# A nanobody against a Cystobacterineae carrier domain

The starting design is a nanobody that sets all three CDR loops against one face of its target, a carrier domain-containing protein from Cystobacterineae. Every structure and outcome here is a computed prediction, and real binding may differ.

Target sequence: MELNERIGKALRAAGMEDVPRSTSEPLAAYGMDSLLMVLSVAALEKEFSLRISGHEFSESSFESLDTLARWLRRLGAT

Starting nanobody: QVQLQESGGGLVQPGGSLRLSCAASGSNIFILEMGWYRQVPGKERELVATIRASGSTDFADSARGRFTISRGNAKNTVYLQMNNLKPEDTAVYYCWSSYLRRGGGETWGQGTQVTVSS

Structure prediction before any mutation:
């Protein structure tokens, strides 16, 4: 399963009903807010078997699927 | 503005136990990670234990097996149960949190002294 497909799965599990098809679209337009970010971090940890430190967190990572994928690759997701 | 309130420090004999608590105050805050670091004068702050929103935890090697971290029933509250305390655990314990409110942030408490001495 491709990285973006797994990310989309995690975002839906966190409560994002419609995940954007374009990887450059702002996630904010699809309901990404502070609560959904926290829920998404938890869902991403589960999906990728990662431990995501609060020291590593940046809101800019949640701007789009592109930025989120890049961030997760830095954290070791494949 | 998010503030952290620690409590539960004090003087205890070797082998004893203490329970630290920390509560984050403020409206519409969402905690990403919360827990404790400690500092001995002249040294850098070091991790003791943290817990993330997912429930996953991190512990320093020196704490693993003796300390447990948990979330309380009260919102945005964590507890550090410290058992089998040793003189080496003497330090100022600082609550720390990474959170979202109107954007990301992190903050530290003012610290609580833990002294393990006979």
């Amino acid at each position: 399963m491709e990285l973006n497909e797994r990310i989309g799965k995690a975002l839906r599990a966190a409560g994002m009903e419609d995940v954007p098809r374009s990887t450059s679209e702002p996630l904010a337009a699809y309901g990404m807010d502070s609560l959904l970010m926290v829920l998404s971090v938890a869902a991403l940890e589960k999906e990728f078997s990662l431990r995501i430190s609060g020291h590593e967190f940046s809101e800019s990572s949640f701007e789009s699927l592109d930025t989120l994928a890049r961030w997760l690759r830095r954290l070791g997701a494949t | 503005q998010v503030q952290l309130q620690e409590s539960g420090g004090g003087l205890v004999q070797p082998g004893g136990s203490l329970r630290l608590s920390c509560a984050a105050s403020g409206s519409n805050i969402f905690i990403l990670e919360m827990g404790w670091y400690r500092q001995v004068p002249g040294k850098e702050r070091e991790l003791v234990a943290t817990i993330r929103a997912s429930g996953s935890t991190d512990f320093a090697d020196s704490a693993r097996g003796r300390f447990t971290i948990s979330r309380g029933n009260a919102k945005n509250t964590v507890y550090l149960q410290m058992n089998n305390l040793k003189p080496e655990d003497t330090a100022v314990y600082y609550c720390w949190s990474s959170y979202l409110r109107r954007g990301g942030g992190e903050t530290w408490g003012q610290g609580t002294q833990v002294t393990v001495s006979s």

Numbering is sequential along each chain, with no antibody scheme. The nanobody's Phe30, Leu32 and Leu100 cover a largely hydrophobic patch that includes target Leu35, Met37, Val38, Val41 and Phe57. CDR2 meets the charged target residues Glu45 and Arg51, while CDR3 also reaches target Gly54, His55 and Glu59. Each mutant is compared with the template, the best design so far.

## CDR1 and the hydrophobic patch

Q: What does F30K do in CDR1?

A: Predicted binding is weaker. Phe30 rests against target Ser34 and Leu35, and with lysine the nanobody finds no reliable pose. A flexible, charged chain probably covers that spot less well than a ring.

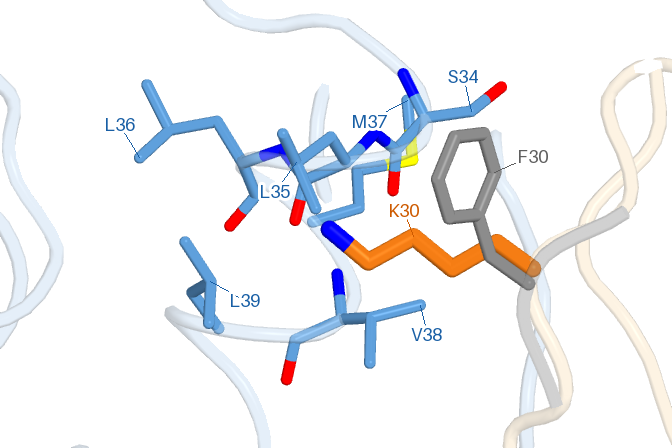
F30K overlaid on the template's pose near target Ser34 and Leu35, with the old side chain gray, the new one orange and target residues blue. The close-ups each come from a single predicted structure, whose polar contacts are dashed; only those that persist from model to model count as bonds in the text.

Q: How does L32F+S98N fare, spanning CDR1 and CDR3?

A: It is predicted to bind more weakly, with an uncertain pose. In the template, Leu32 nestles against target Val38, Val41 and Phe57, and Ser98 hydrogen-bonds to the backbone of target Gly54. Either larger replacement could disturb the fit.

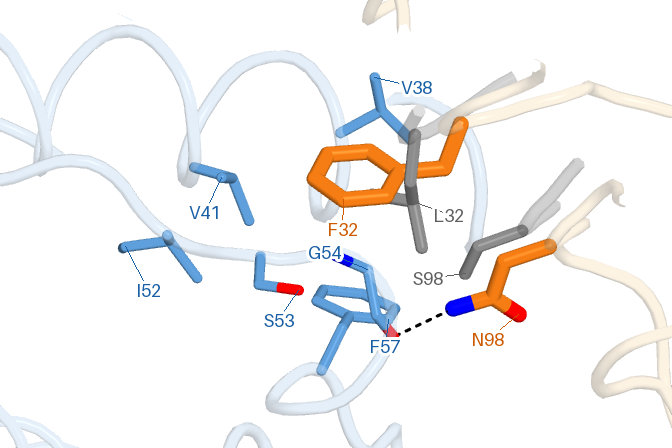
L32F+S98N with target Val38, Val41, Gly54 and Phe57.

Q: What about G103L+E106D in CDR3?

A: Modelled binding weakens and no clear pose emerges. Gly103 only grazes target Glu59, as Glu106 does target His55, so those contacts explain little.

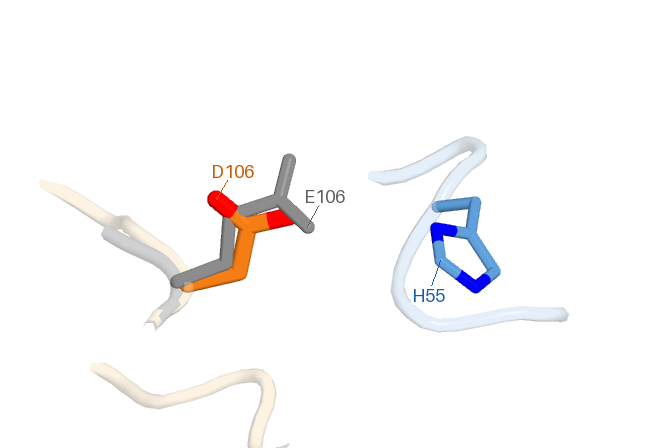
E106D overlaid on the template's pose near target His55.

Q: What happens with F30H+L100R?

A: The prediction is weaker binding, without a settled pose. Besides replacing the ring beside target Leu35, this puts a charge where Leu100 lies against target Met37, Val38 and Phe57, which is probably costly.

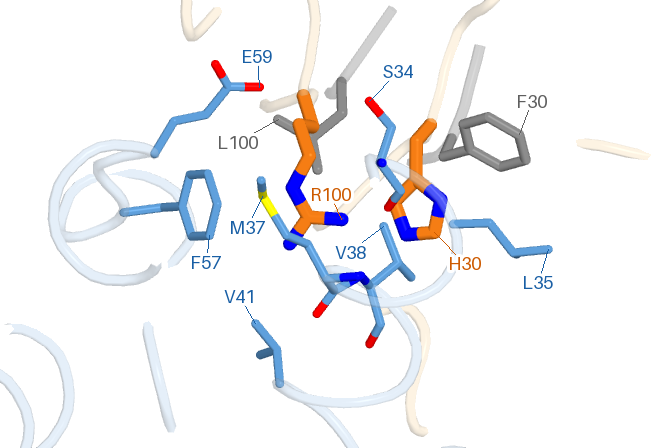
F30H+L100R overlaid on the template's pose near target Leu35, Met37, Val38 and Phe57.

Q: And E33Y+R52L+S98G+L100R, across all three loops?

A: Predicted binding falls, and the pose is unreliable. The mutant gives up Arg52's salt bridge to target Glu45, the side chains of Glu33 and Ser98 that bond to target Gly54, and Leu100's hydrophobic surface. No single change can be blamed.

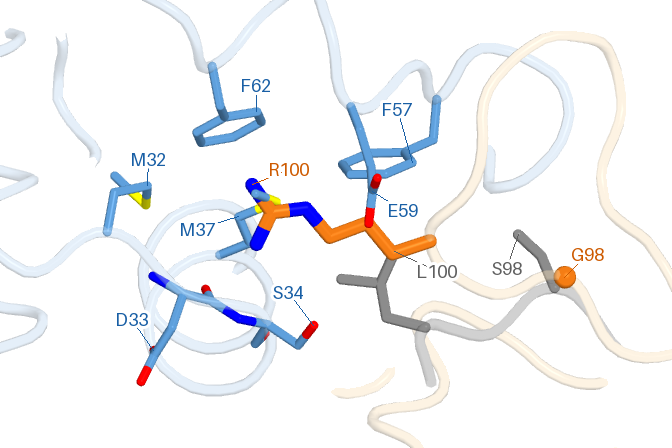
L100R and S98G overlaid on the template's pose near target Met37, Phe57 and Glu59.

Q: What does F30H do alone?

A: Predicted binding is stronger, and this becomes the template. His30 keeps the contacts with target Ser34 and Leu35 and adds Val38. A smaller, more polar ring seems to suit this partly polar edge. The result also points to L100R as the liability in the earlier pair.

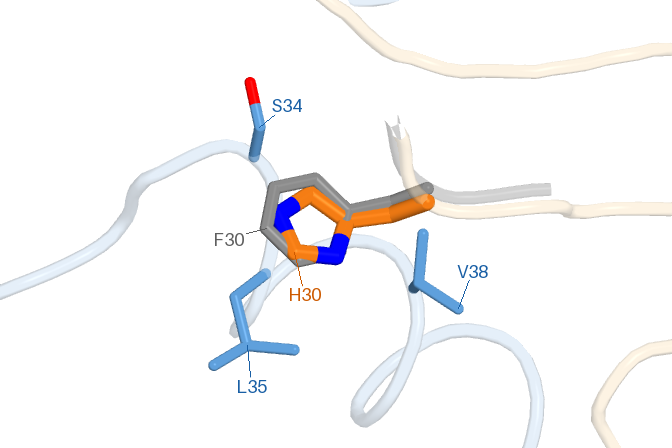
F30H with target Ser34, Leu35 and Val38.

## CDR2 and the core of CDR3

Q: What follows from T57D in CDR2?

A: Predicted binding is about the same, so the template stays. Thr57 merely brushes target Arg51, whereas Asp57 makes a backbone hydrogen bond to it. The new negative charge forms no salt bridge.

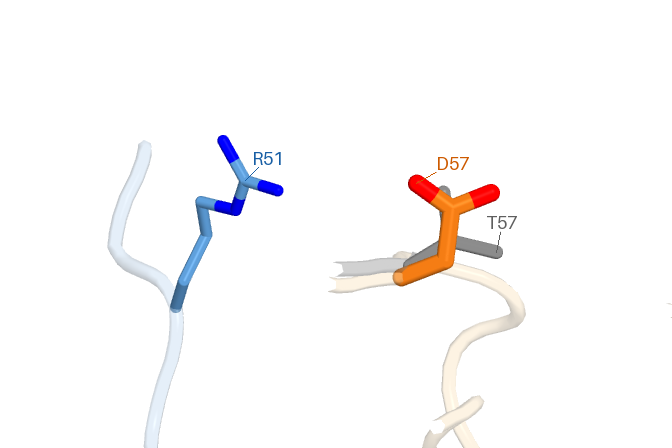
T57D with target Arg51.

Q: How does S98G+G103Y do?

A: Binding is predicted to be much weaker, and no dependable pose remains. Glycine removes Ser98's hydroxyl from beside target Gly54, while tyrosine adds bulk near target Glu59. Both could reshape CDR3.

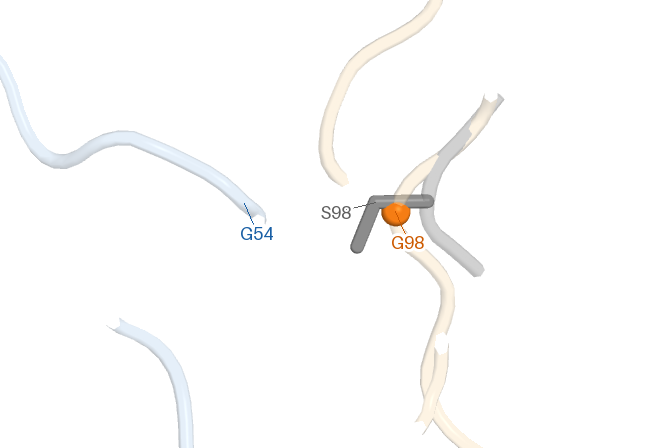
S98G with target Gly54.

Q: What about four CDR3 changes, S98K+L100Y+R102T+G103D?

A: Modelled binding drops sharply, leaving the pose uncertain. Ser98 and Leu100 carry the main contacts here, while Arg102 and Gly103 hardly reach the target. Polar groups over the hydrophobic patch, or an acid near target Glu59, might be responsible.

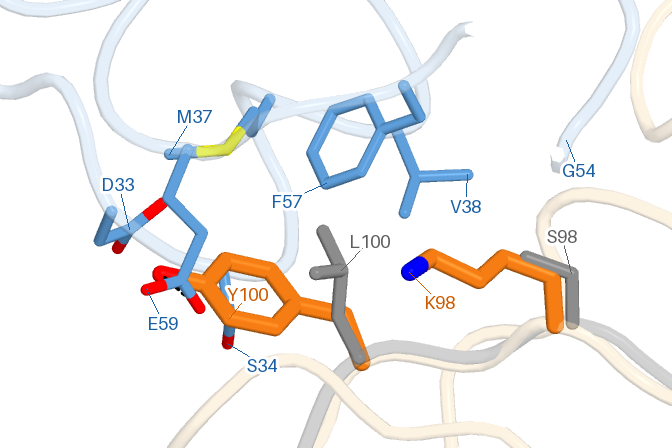
L100Y and S98K with target Met37, Val38, Gly54 and Phe57.

Q: What does S56H+T57S do in CDR2?

A: It weakens predicted binding. Ser56 hydrogen-bonds to target Glu45, but His56 only skims it, and Ser57 makes no lasting contact. The lost bond is the likelier cause, since Thr57 contributes little contact.

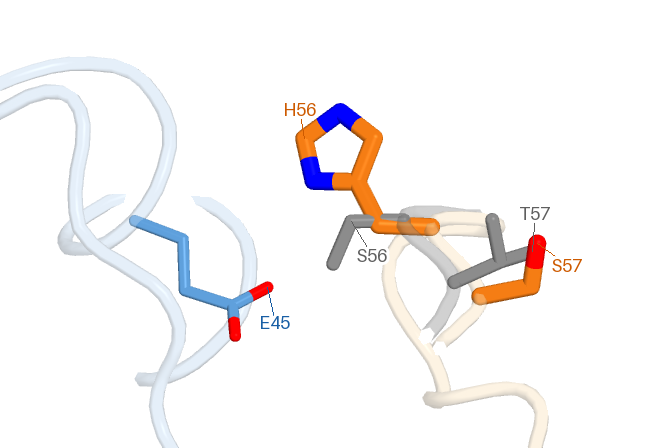
S56H+T57S with target Glu45.

Q: How does I31V+L32V+R52L fare?

A: Far weaker binding is predicted, with no trustworthy pose. Ile31 scarcely meets target Val38, but shortening Leu32 may leave a gap over target Val38, Val41 and Phe57. Leu52 also cannot form a salt bridge to target Glu45.

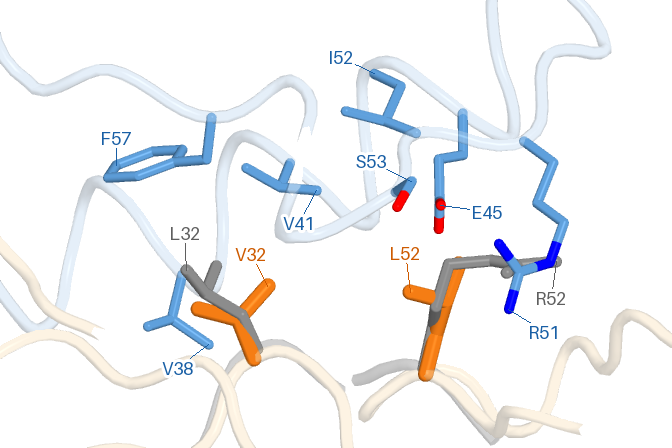
R52L and L32V with target Val38, Val41, Glu45 and Phe57.

Q: And L100F alone?

A: Predicted binding is weaker. Phe100 still meets target Ser34, Met37, Val38 and Phe57, but loses Glu59. Elsewhere, Leu32 lets go of target Val38 and Ser56 loses its bond to target Glu45, suggesting that the bulky ring shifts the whole nanobody.

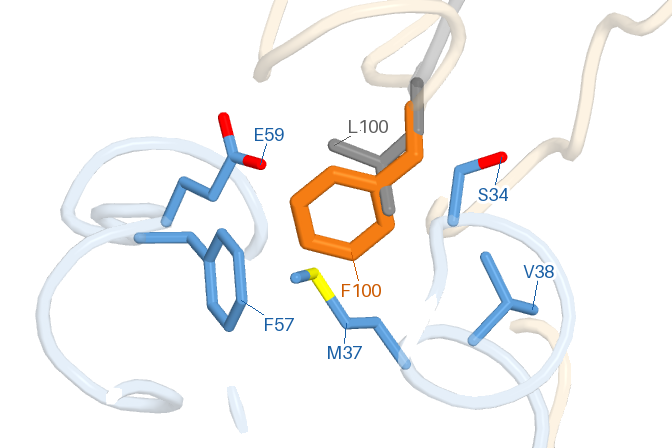
L100F with target Met37, Val38, Phe57 and Glu59.

## Around target Phe57, Glu59 and Arg51

Q: What comes of S54G+S98F+L100I+G103S?

A: The model predicts stronger binding, and all four changes enter the template. Phe98 trades a hydrogen bond for packing against target Gly54 and Phe57. Ile100 keeps target Ser34, Val38 and Phe57 but loses Met37 and Glu59, the latter now met by Ser103. The nanobody's new Gly54 gives up serine's bond to target Glu45, while Glu33 gains one to target Ser53. Added aromatic packing may help, but no change is isolated.

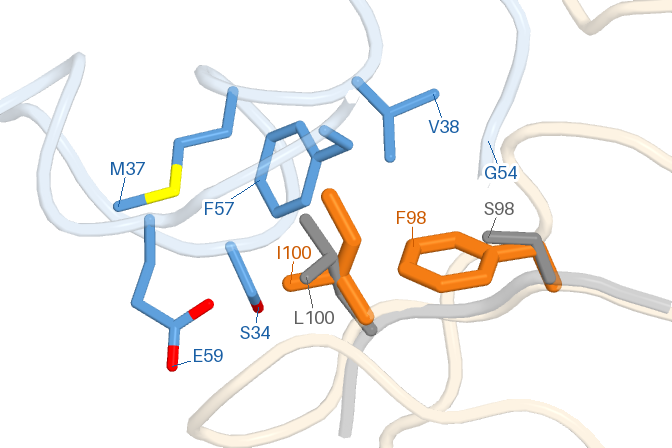
L100I and S98F with target Val38, Gly54 and Phe57.

Q: What does T57D do on this template?

A: Predicted binding is now much weaker, and the pose is unresolved. Thr57 still only brushes target Arg51, so its contacts do not explain the loss. A change's effect can depend on the rest of the design.

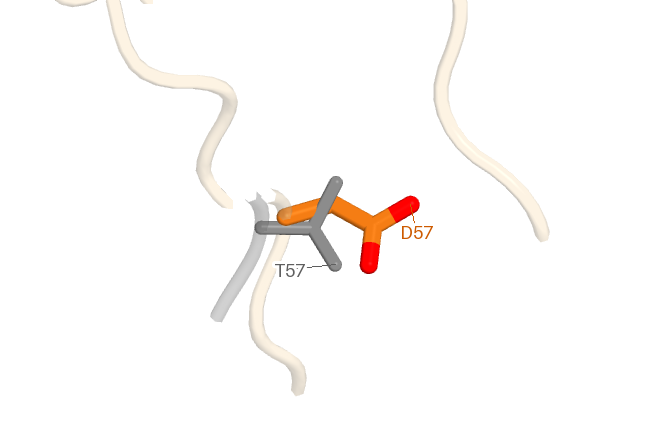
T57D overlaid on the template's pose, with no target residue near enough to draw.

Q: How about L32F+G54S+I100V+G104S?

A: Modelled binding weakens greatly. Ser54 regains its bond to target Glu45, Ser104 adds contacts with target Phe57 and Glu59, and Val100 keeps isoleucine's partners. Phe32, however, leaves target Val38 and reaches Ile52, Ser53 and Gly54. That shift may be the cost, and the extra contacts do not secure a better prediction.

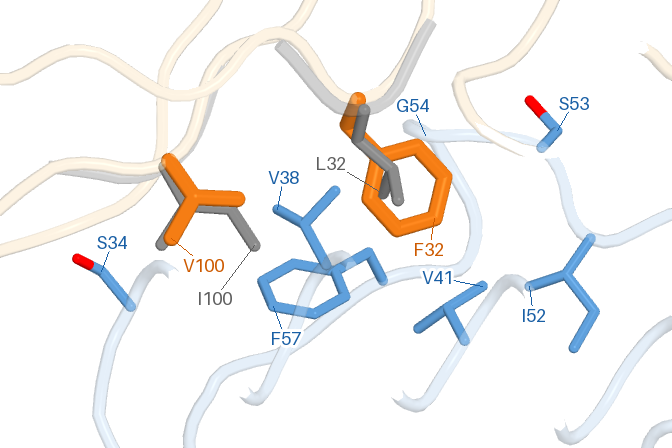
L32F and I100V with target Val38, Val41, Ile52 and Phe57.

Q: What does R102G+G104A do in CDR3?

A: Predicted binding strengthens, giving a new template. Arg102 has no steady partner, whereas Gly102 bonds through its backbone to target Ser34, replacing a bond from Arg101. Ala104 keeps its backbone bond to target Glu59 and adds packing there and on Phe57. The loop may sit more snugly, though framework Tyr37 loses its bond to target His55.

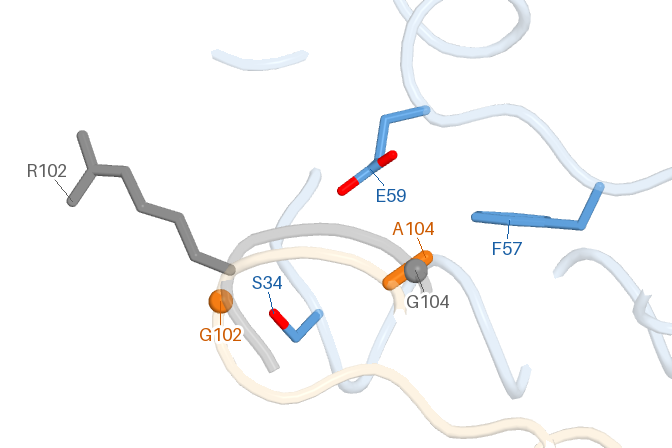
R102G+G104A with target Ser34, Phe57 and Glu59.

Q: What happens with R52M+A104G?

A: A large loss of binding is predicted, with no firm pose. Methionine removes Arg52's salt bridge to target Glu45, though also its like-charge clash with target Arg51. Glycine removes Ala104's methyl group from beside target Phe57 and Glu59. Both may leave the interface less well anchored.

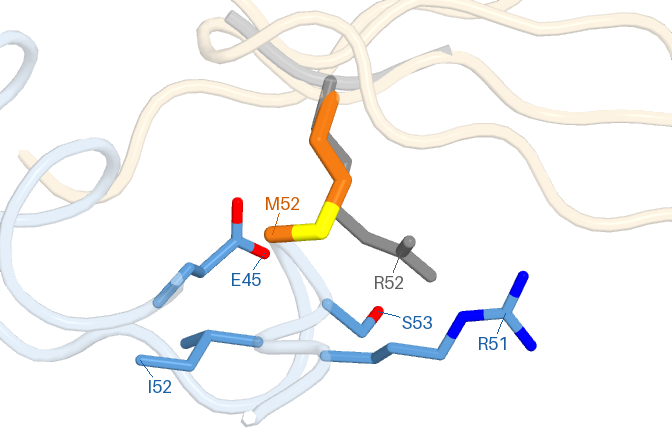
R52M overlaid on the template's pose near target Glu45 and Arg51.

Q: And T57N+F98W+R101K+E106D?

A: Predicted binding is far weaker. Asn57 keeps a backbone bond to target Arg51, while Lys101 and Asp106 lose already faint contacts. Trp98 hydrogen-bonds to target Gly54 but swaps Phe57 for His55, and Gly102 loses its bond to target Ser34. The larger ring may displace CDR3.

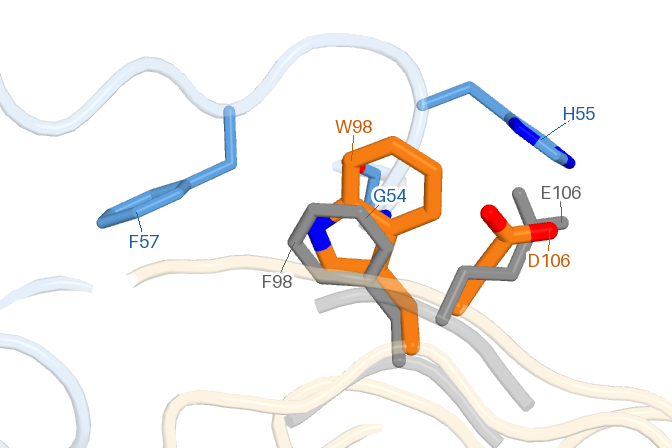
F98W and E106D with target Gly54, His55 and Phe57.

Q: What about R52M+A53L+A104G?

A: Binding is predicted to be stronger, and the template takes all three changes. Leu53 presses on target Val38, which alanine hardly reaches. Met52 lies along target Glu45, Arg51, Ile52 and Ser53, and Gly104 retains the backbone bond to target Glu59. Glu33 takes over from Asp58 in the salt bridge to target Arg51, and Tyr37 regains target His55. Only A53L separates this mutant from R52M+A104G, so leucine makes the difference in this setting, probably by adding a hydrophobic anchor.

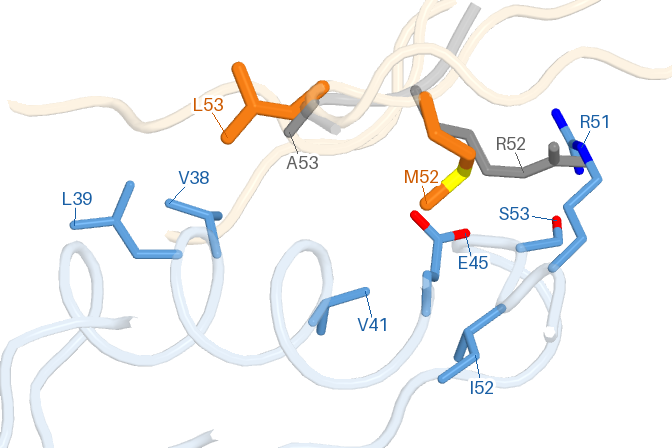
R52M and A53L with target Val38, Glu45, Arg51 and Ile52.

## What this target wants

That last mutant is the best design overall, with a confidently modelled interface and far stronger predicted binding than the start. It carries F30H, R52M, A53L, S54G, S98F, L100I, R102G and G103S.

Final nanobody: QVQLQESGGGLVQPGGSLRLSCAASGSNIHILEMGWYRQVPGKERELVATIMLGGSTDFADSARGRFTISRGNAKNTVYLQMNNLKPEDTAVYYCWSFYIRGSGGETWGQGTQVTVSS

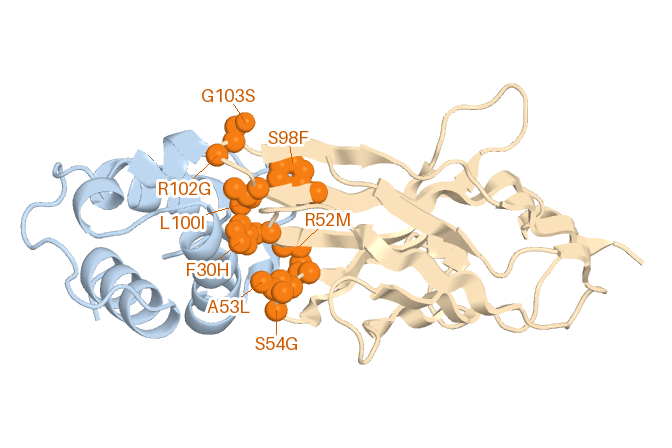
The final complex, with the target pale blue, the nanobody pale orange and side chains that differ from the start as orange spheres.

The predictions favor well-fitted hydrophobic cover over target Val38 and Phe57. The nanobody supplies this through aliphatic Leu32, Leu53 and Ile100 and aromatic Phe98, with the small ring of His30 beside target Leu35.

Around that core, they favor polar partners: Glu33 for target Arg51 and Ser53, Ser56 for target Glu45, and Tyr37 for target His55. Small residues at nanobody positions 102 to 104 let the backbone bond to target Ser34 and Glu59. Uncharged Met52 suits the stretch beside target Arg51, but is favored only alongside Leu53.

On the nanobody, the predictions argue against lysine at 30, arginine or phenylalanine at 100, and aspartate at 57, which is neutral at best. Resizing Leu32, replacing Ser56 and placing tryptophan at 98 also look risky, though these appear only in combination with other changes.